Designing a minibinder against bacterial ribosomal protein bS20

The target is the bacterial small ribosomal subunit protein bS20: MASSEEKRYQQSVKRHDRNQSVKSRLKTTIKKVIAATEAKDPAATETELRLAASELQKAGRKRILHPNTASRRVARLSRLVQKSKSAAVSA

The starting binder is: GVRRIDRRVRRLGRMIQRVARKVKRGEDVEEDLERLMSMVVKLFKATLEEAEKLKEEGDEDALMELMEIKLMLIILHQELMRLKREARAQ

The predicted pose of the binder on its target:
């Protein structure tokens, strides 16, 4: 019968893989925001920023990120969203 | 570090807002804009240097935060270019 130690190891690998997948998605989303901003596509910029903020909030709730870290980064992304919207509207 | 770069970028944002109000009032902002553009260049260089340090340290979480701060800097740079065009149109 598999040991308790082996079960704990398998669960830690599964949790690590899930956490890395979430962090990888966040990284990809931020890169998409950068690309959209450089392409001067404010609608895509806002969409990707909103998605990134949602993912950060979820990661904080699931303790993938420390809640304080998640809150700080969400606040930064909220400022980014506001700046992005102001730039798009002032035409 | 990342925190210091974040503080400098937030300060730049406040300085850009003040210059935007000067432009609205029709004030001469040529020297203000030149100073702010120089700060933008220095901050981009600082983010590149910090990114190299963080890669060597393997601090992926800090690198992610730095990417977010760099994005703010990109947006502020675009805002500054817009102010430059606006000031010339007056």
């Amino acid at each position: 019968m598999a040991s308790s130690e082996e079960k704990r190891y398998q669960q830690s690998v599964k949790r690590h893989d899930r956490n890395q997948s979430v962090k990888s998605r966040l990284k990809t989303t931020i890169k998409k925001v950068i690309a959209a901003t450089e392409a001067k596509d404010p609608a895509a910029t806002e969409t990707e920023l909103r998605l990134a903020a949602s993912e950060l909030q979820k990661a904080g709730r699931k303790r993938i990120l420390h809640p304080n870290t998640a809150s700080r980064r969400v606040a930064r992304l909220s400022r980014l969203v506001q700046k992005s919207k102001s730039a798009a509207v002032s035409a | 570090g990342v925190r210091r770069i974040d503080r400098r970028v937030r300060r730049l944002g406040r300085m850009i807002q003040r210059v935007a109000r000067k432009v609205k009032r029709g004030e001469d902002v040529e020297e203000d804009l030149e100073r702010l553009m120089s700060m933008v260049v220095k901050l981009f260089k600082a983010t590149l240097e910090e990114a190299e340090k963080l890669k060597e340290e393997g601090d992926e979480d800090a690198l992610m935060e730095l990417m977010e701060i760099k994005l703010m800097l990109i947006i502020l740079h675009q805002e500054l270019m817009r102010l430059k065009r606006e000031a010339r149109a007056q």

All structures and binding effects here are computed predictions, and none has been measured.

The starting binder is the first reference, the best design so far. Is changing its glutamine 78 to lysine and leucine 80 to phenylalanine, both in helix 3, bad news for binding?

Prediction: No, it is about neutral. Binder Gln78 loses its hydrogen bond to the backbone of target Thr37, and neither new side chain finds a steady partner. That bond seems dispensable, though new contacts from binder Met72 and Glu79 to target Lys83 may compensate. The reference stays.

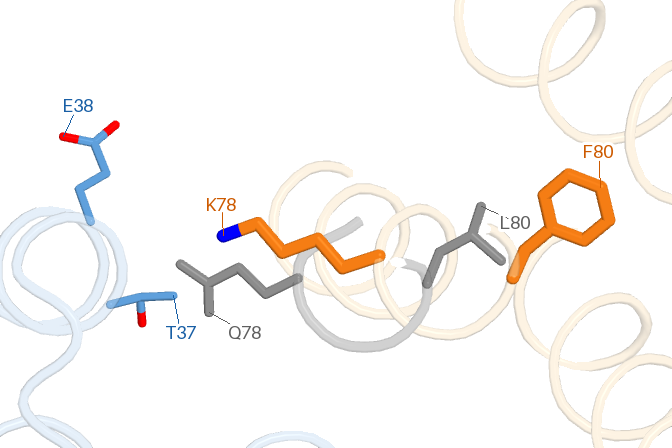
Glutamine 78 to lysine and leucine 80 to phenylalanine near target Thr37 and Glu38, with old side chains gray, new ones orange and target residues blue. Dashes in these pictures mark polar contacts in a single prediction; the text goes by what most predictions agree on, which may be fewer bonds.

Would changing glutamate 65 to lysine and glutamate 79 to glutamine in helix 3 raise or lower binding?

Prediction: Lower it greatly, most likely. In the reference, binder Glu65 forms salt bridges with target Arg72 and Arg76, and binder Glu79 with target Lys83. The candidate has no reliable docked position. Reversing one negative charge and erasing another plausibly spoils the match to this positive surface. Both edits are dropped.

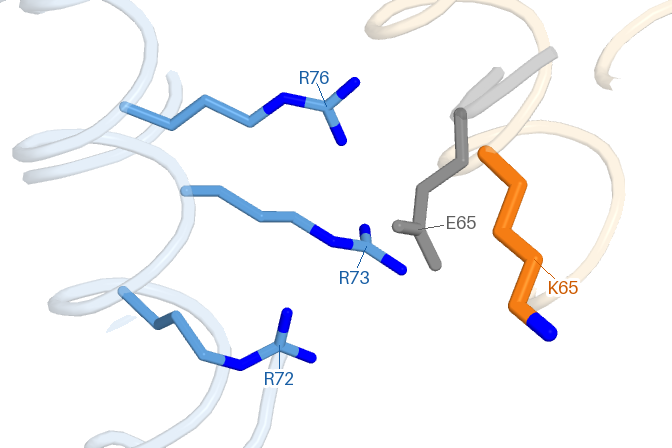
Glutamate 65 to lysine beside target Arg72, Arg73 and Arg76.

How do glutamate 68 to alanine and methionine 72 to glutamate, also in helix 3, rate as modifications?

Prediction: Very harmful, most likely. Binder Glu68 lies against target Ile30 and Leu77 while pairing with Arg73 and Arg76; alanine only grazes Ile30. Binder Glu72 gains a salt bridge to target Arg76 and keeps methionine's contact with Leu80, but not Arg79. Moving the acid one turn along apparently cannot replace what is lost, and the reference stays.

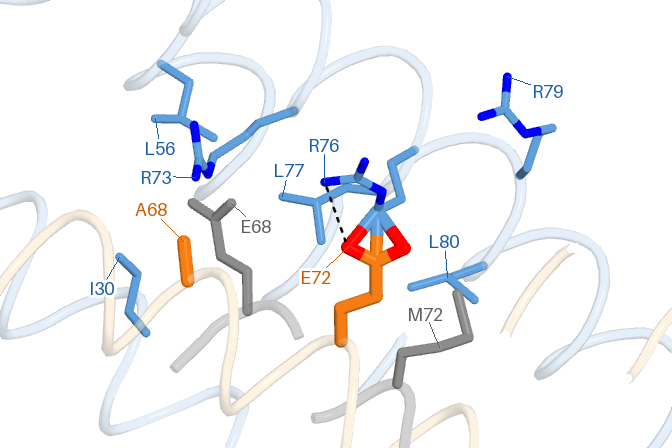
Glutamate 68 to alanine and methionine 72 to glutamate among target Ile30, Arg73, Arg76 and Leu80.

Does changing methionine 64 to valine and leucine 71 to phenylalanine in helix 3 compromise recognition of the target?

Prediction: No, recognition is about the same. Binder Val64 keeps target Lys27 but loses Leu26. Binder Phe71 retains leucine's contacts with target Ile34, Thr37 and Leu80, trading Val33 for Glu38. This largely greasy patch seems to accommodate a ring, but neither edit is kept.

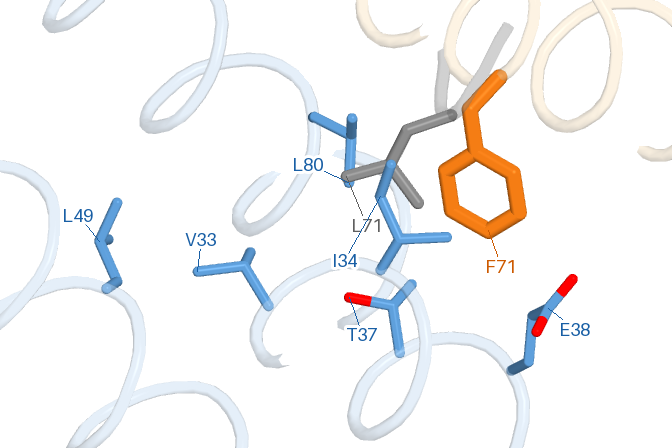
Leucine 71 to phenylalanine near target Val33, Ile34, Thr37, Glu38 and Leu80.

Is it bad news for binding to change glutamate 68 to aspartate, glutamate 79 to aspartate and arginine 82 to glycine, all in helix 3?

Prediction: Yes, binding suffers badly. The binder shifts, and its Asp68 keeps target Arg73 but loses Ile30 and Leu77, exchanging the Arg76 salt bridge for a backbone hydrogen bond. Binder Asp79 pairs with target Arg79 and Lys83. Binder Arg82 only brushed the target, but glycine may weaken the helix. No single cause is isolated, and the reference stays.

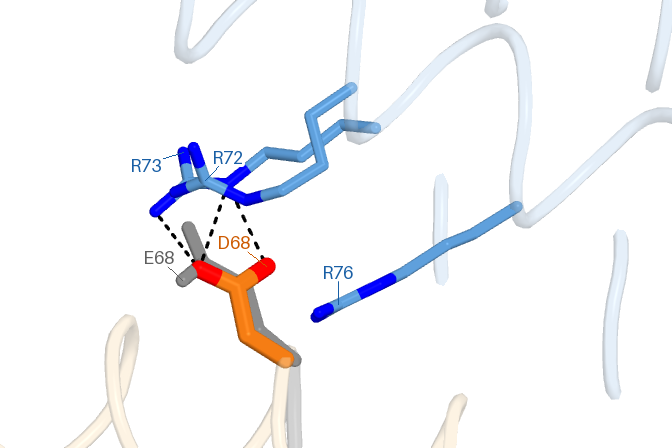
Glutamate 68 to aspartate near target Arg72, Arg73 and Arg76, with the old binder laid onto the new pose.

Would glutamate 65 to aspartate and methionine 72 to leucine be expected to raise or lower binding?

Prediction: Lower it, most likely. Binder Asp65 keeps glutamate's salt bridges to target Arg72 and Arg76, while binder Leu72 stays against target Leu80 and trades Arg79 for Lys83. Such similar contacts do not explain the decline. The edits are discarded.

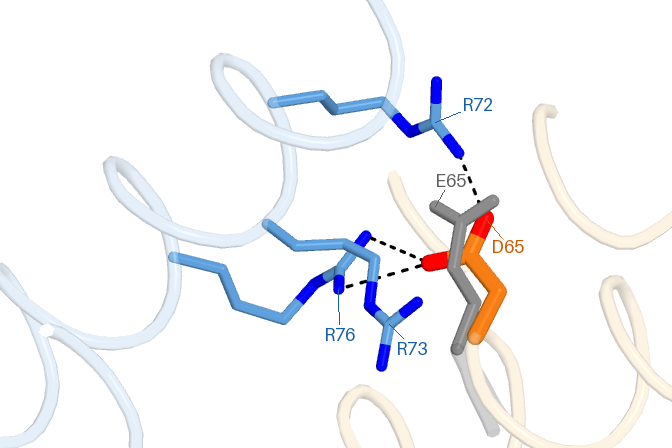
Glutamate 65 to aspartate facing target Arg72, Arg73 and Arg76.

How do leucine 71 to valine and arginine 85 to alanine, both in helix 3, rate?

Prediction: Beneficial, most likely. Binder Val71 still meets target Val33, Ile34 and Leu80, giving up Thr37, which binder Ile74 and Ile75 now touch. A smaller hydrophobic side chain may let its neighbors settle closer. Binder position 85 has no steady contact either way, although removing positive charge could help against this basic target. The candidate becomes the reference.

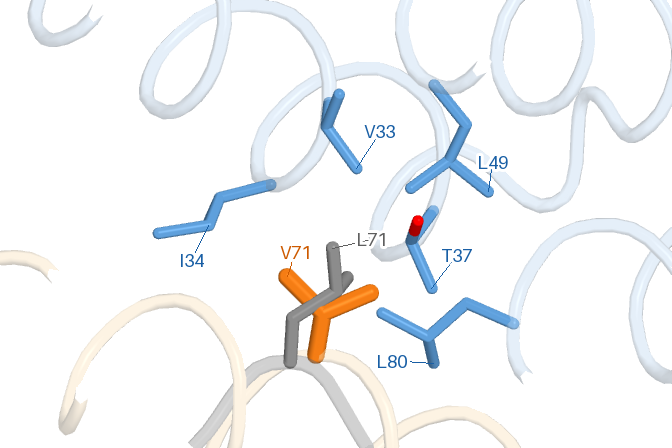
Leucine 71 to valine among target Val33, Ile34, Thr37 and Leu80.

Do glutamate 68 to proline and glutamate 79 to lysine compromise recognition?

Prediction: Yes, severely. The binder's salt bridges from Glu68 to target Arg73 and Arg76, and from Glu79 to target Lys83, can no longer form, and no dependable complex emerges. Proline probably distorts helix 3, while the new lysine would face like charges. The reference stays.

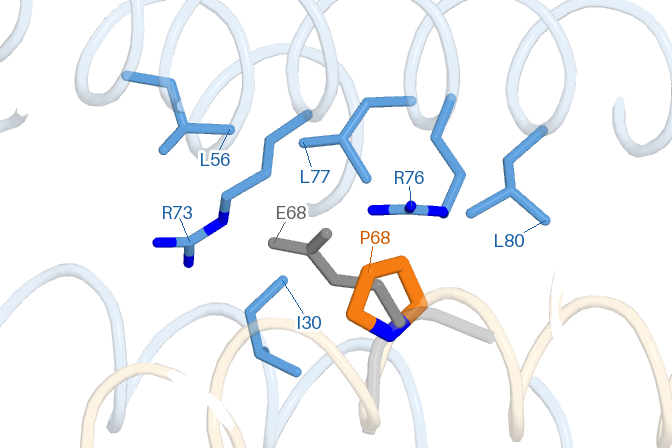
Glutamate 68 to proline near target Ile30, Arg73 and Arg76, with the candidate laid onto the earlier design's pose.

Are arginine 3 to glutamate in helix 1 and glutamate 68 to glutamine bad news for binding?

Prediction: Yes, very bad news. Binder Arg3 sits near target Arg72, so an acid there might relieve repulsion, yet the candidate's placement becomes uncertain. Glutamine has nearly the shape of binder Glu68 without its charge, suggesting that the salt bridges to target Arg73 and Arg76 matter, though the edits are not tested apart. Neither is kept.

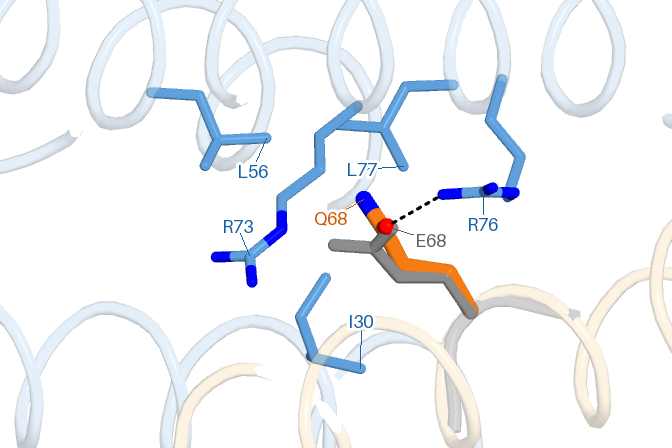
Glutamate 68 to glutamine beside target Ile30, Arg73, Arg76 and Leu77.

Would glutamate 68 to asparagine and valine 71 to serine raise or lower binding?

Prediction: Lower it sharply, most likely. Again the binder cannot be placed with confidence. Its Asn68 offers no charge to target Arg73 and Arg76, and its Ser71 puts a polar group where valine met target Val33, Ile34 and Leu80. Either could be costly, and the reference stays.

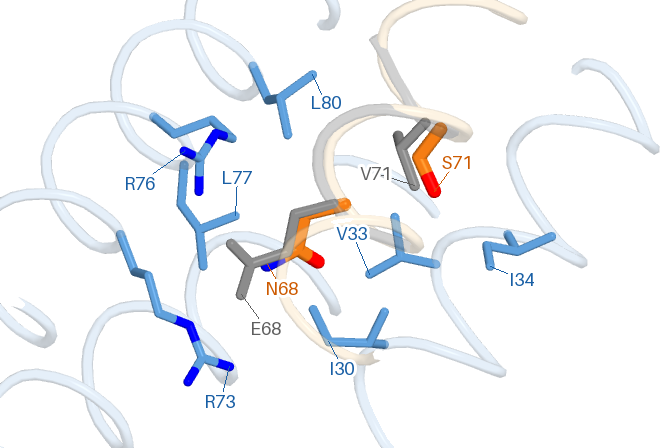
Glutamate 68 to asparagine and valine 71 to serine near target Ile34, Arg73, Arg76 and Leu80, with the candidate laid onto the earlier design's pose.

How do arginine 3 to lysine and aspartate 6 to glutamate in helix 1, together with valine 71 to glycine, rate?

Prediction: Harmful, most likely. The helix 1 changes look benign: binder Lys3 no longer crowds target Arg72, and binder Glu6 pairs with target Arg79 as well as Arg76. Binder Gly71, however, only skims target Ile34, Thr37 and Leu80. Lost hydrophobic packing and a looser helix may outweigh the gains. The edits are dropped.

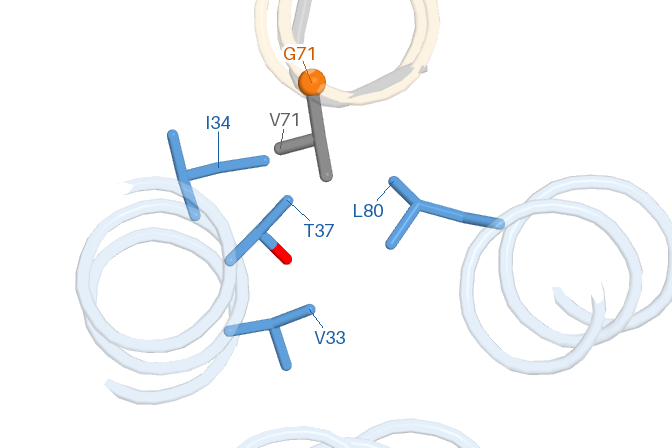
Valine 71 to glycine opposite target Val33, Ile34, Thr37 and Leu80.

Do glutamate 60 to leucine and leucine 63 to glutamate in helix 3 compromise recognition?

Prediction: No, recognition improves. The salt bridge to target Lys27 passes from binder position 60 to position 63, which had no steady contact before. Binder Leu60 now rests against target Lys23 and Lys27, and binder Met67 gains contact with target Lys27 and Lys31. Lysine has a greasy stem and a charged tip, and this arrangement seems to serve both. The candidate becomes the reference.

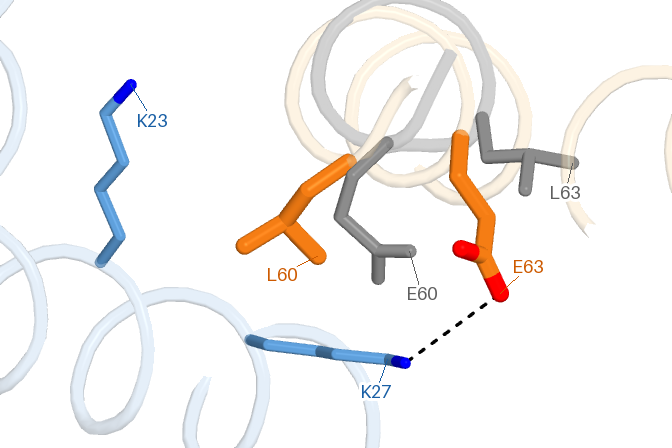
Glutamate 60 to leucine and leucine 63 to glutamate beside target Lys23 and Lys27.

Are isoleucine 75 to alanine and glutamine 78 to tyrosine in helix 3 bad news for binding?

Prediction: Yes, binding suffers greatly. Binder Tyr78 leaves glutamine's partners, target Thr37 and Lys40, to lie along Leu80, Lys83, Ser84 and Ala87. Binder Ala75 touches target Leu80 but loses isoleucine's hold on Thr37 and Lys83. Since the tyrosine finds a broad surface, the lost bulk at 75 is the likelier cause. The reference stays.

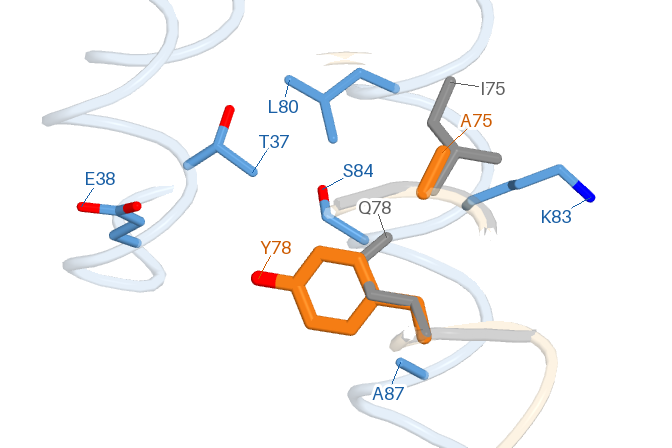
Isoleucine 75 to alanine and glutamine 78 to tyrosine near target Thr37, Leu80, Lys83 and Ser84, with the old binder laid onto the new pose.

Would glutamate 68 to alanine, isoleucine 69 to serine and glutamine 78 to glutamate raise or lower binding?

Prediction: Lower it greatly, most likely. No convincing binding position remains. The edits remove binder Glu68's salt bridges to target Arg73 and Arg76, replace binder Ile69, which leans on target Arg76, and alter the binder's hydrogen-bond partner for target Thr37. The result fits a need for negative charge at 68 without proving it. All are discarded.

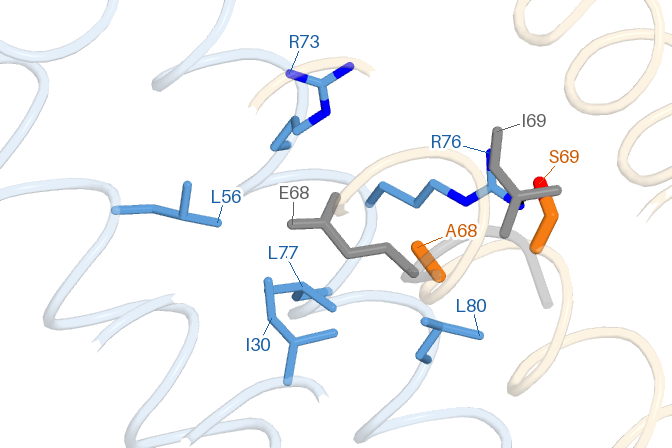
Glutamate 68 to alanine and isoleucine 69 to serine near target Ile30, Arg73 and Arg76.

How do methionine 64 to leucine, glutamate 68 to aspartate and glutamine 78 to tyrosine rate together?

Prediction: Beneficial, most likely. The binder shifts, and its Leu64 keeps target Leu26 and Lys27 while trading Ile30 for Lys23. Binder Asp68 leaves target Ile30 and Leu77, pairs with Arg72 and Arg76, and makes a backbone hydrogen bond with Arg76. Binder Tyr78 again covers target Leu80, Lys83, Ser84 and Ala87, now with binder Ile75 intact. Asp68 and Tyr78 each appeared in a much poorer candidate, so their value probably depends on their neighbors. All three carry into the new reference.

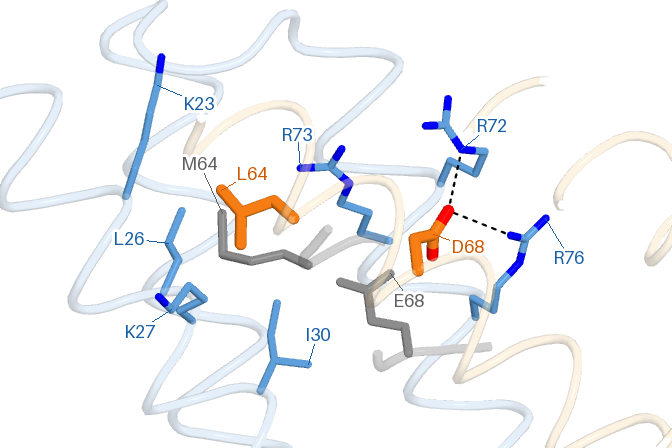
Methionine 64 to leucine and glutamate 68 to aspartate near target Lys23, Leu26, Lys27, Arg72 and Arg76.

Do leucine 60 to alanine and leucine 64 to tyrosine compromise recognition?

Prediction: Yes, severely. Binder Leu60 spans target Gln20, Lys23, Ser24 and Lys27, whereas alanine scarcely reaches Gln20. Binder Tyr64 keeps target Leu26 but abandons Lys23 and Lys27 for Ile30 and Leu65. Binder Glu65 and Asp68 also lose their salt bridges to target Arg72. Uncovering the lysine stems and inserting a bulky ring may both unsettle the fit. The reference stays.

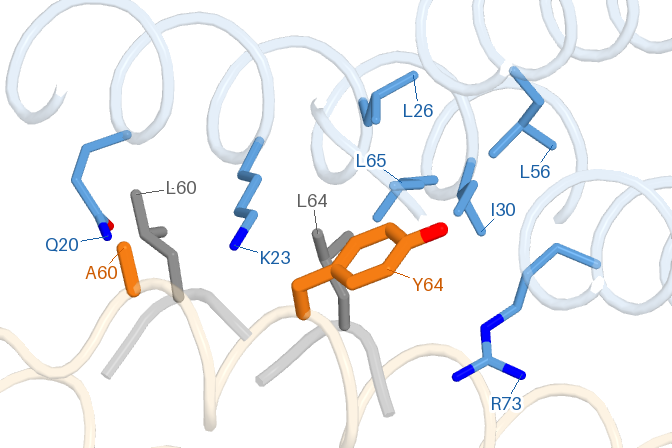
Leucine 60 to alanine and leucine 64 to tyrosine among target Gln20, Lys23, Leu26, Ile30 and Leu65.

Are glutamate 63 to arginine, aspartate 68 to glutamate and methionine 72 to proline bad news for binding?

Prediction: Yes, binding suffers badly. Binder Arg63 puts a like charge beside target Lys27 in place of a salt bridge. Binder Glu68 pairs with target Arg73 instead of Arg72 and Arg76. Binder Pro72 still touches target Arg76 but probably strains helix 3. Glutamate served at 68 in earlier references, so the other edits are likelier causes. None is kept.

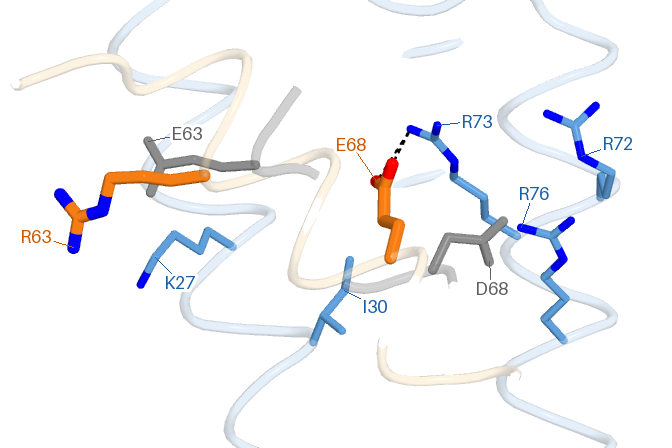
Glutamate 63 to arginine and aspartate 68 to glutamate near target Lys27, Arg72, Arg73 and Arg76.

The best design overall carries Leu60, Glu63, Leu64, Asp68, Val71, Tyr78 and Ala85. It has a confidently modelled interface and is predicted to bind far better than the start: GVRRIDRRVRRLGRMIQRVARKVKRGEDVEEDLERLMSMVVKLFKATLEEAEKLKEEGDLDAELELMDIKVMLIILHYELMRLKAEARAQ

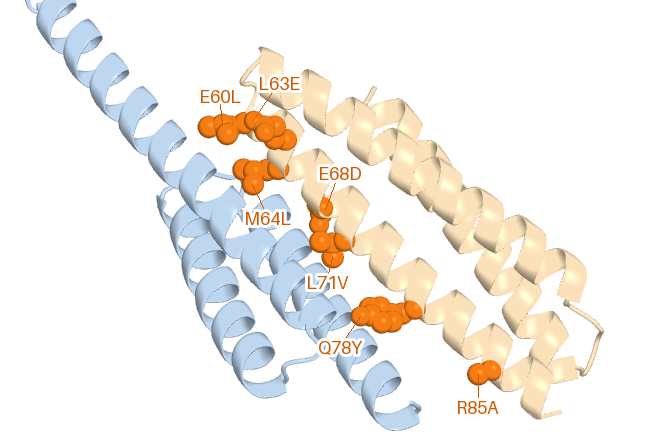
The final complex, with the target pale blue, the binder pale orange and side chains that differ from the start as orange spheres.

Against this target, the predictions favor one helix that combines acids with hydrophobic side chains. The acids belong at binder positions 65 and 68, facing target Arg72, Arg73 and Arg76; at 61 and 63, facing target Lys23 and Lys27; and at 79, facing target Arg79 and Lys83. Position 68 accepts glutamate or aspartate depending on context, but every candidate without an acid there fares far worse.

Between the acids, the predictions favor leucines at binder positions 60 and 64 along the target's lysine stems, Met67 against target Ile30, and a compact hydrophobic residue at 71 against target Ile34 and Leu80. Farther along, they favor binder Ile75 and Tyr78 together over target Leu80 and Lys83. Although the edits come in groups, the pattern argues against neutralizing or reversing the acids, putting proline or glycine in helix 3, and stripping hydrophobic bulk from binder positions 60, 71 and 75.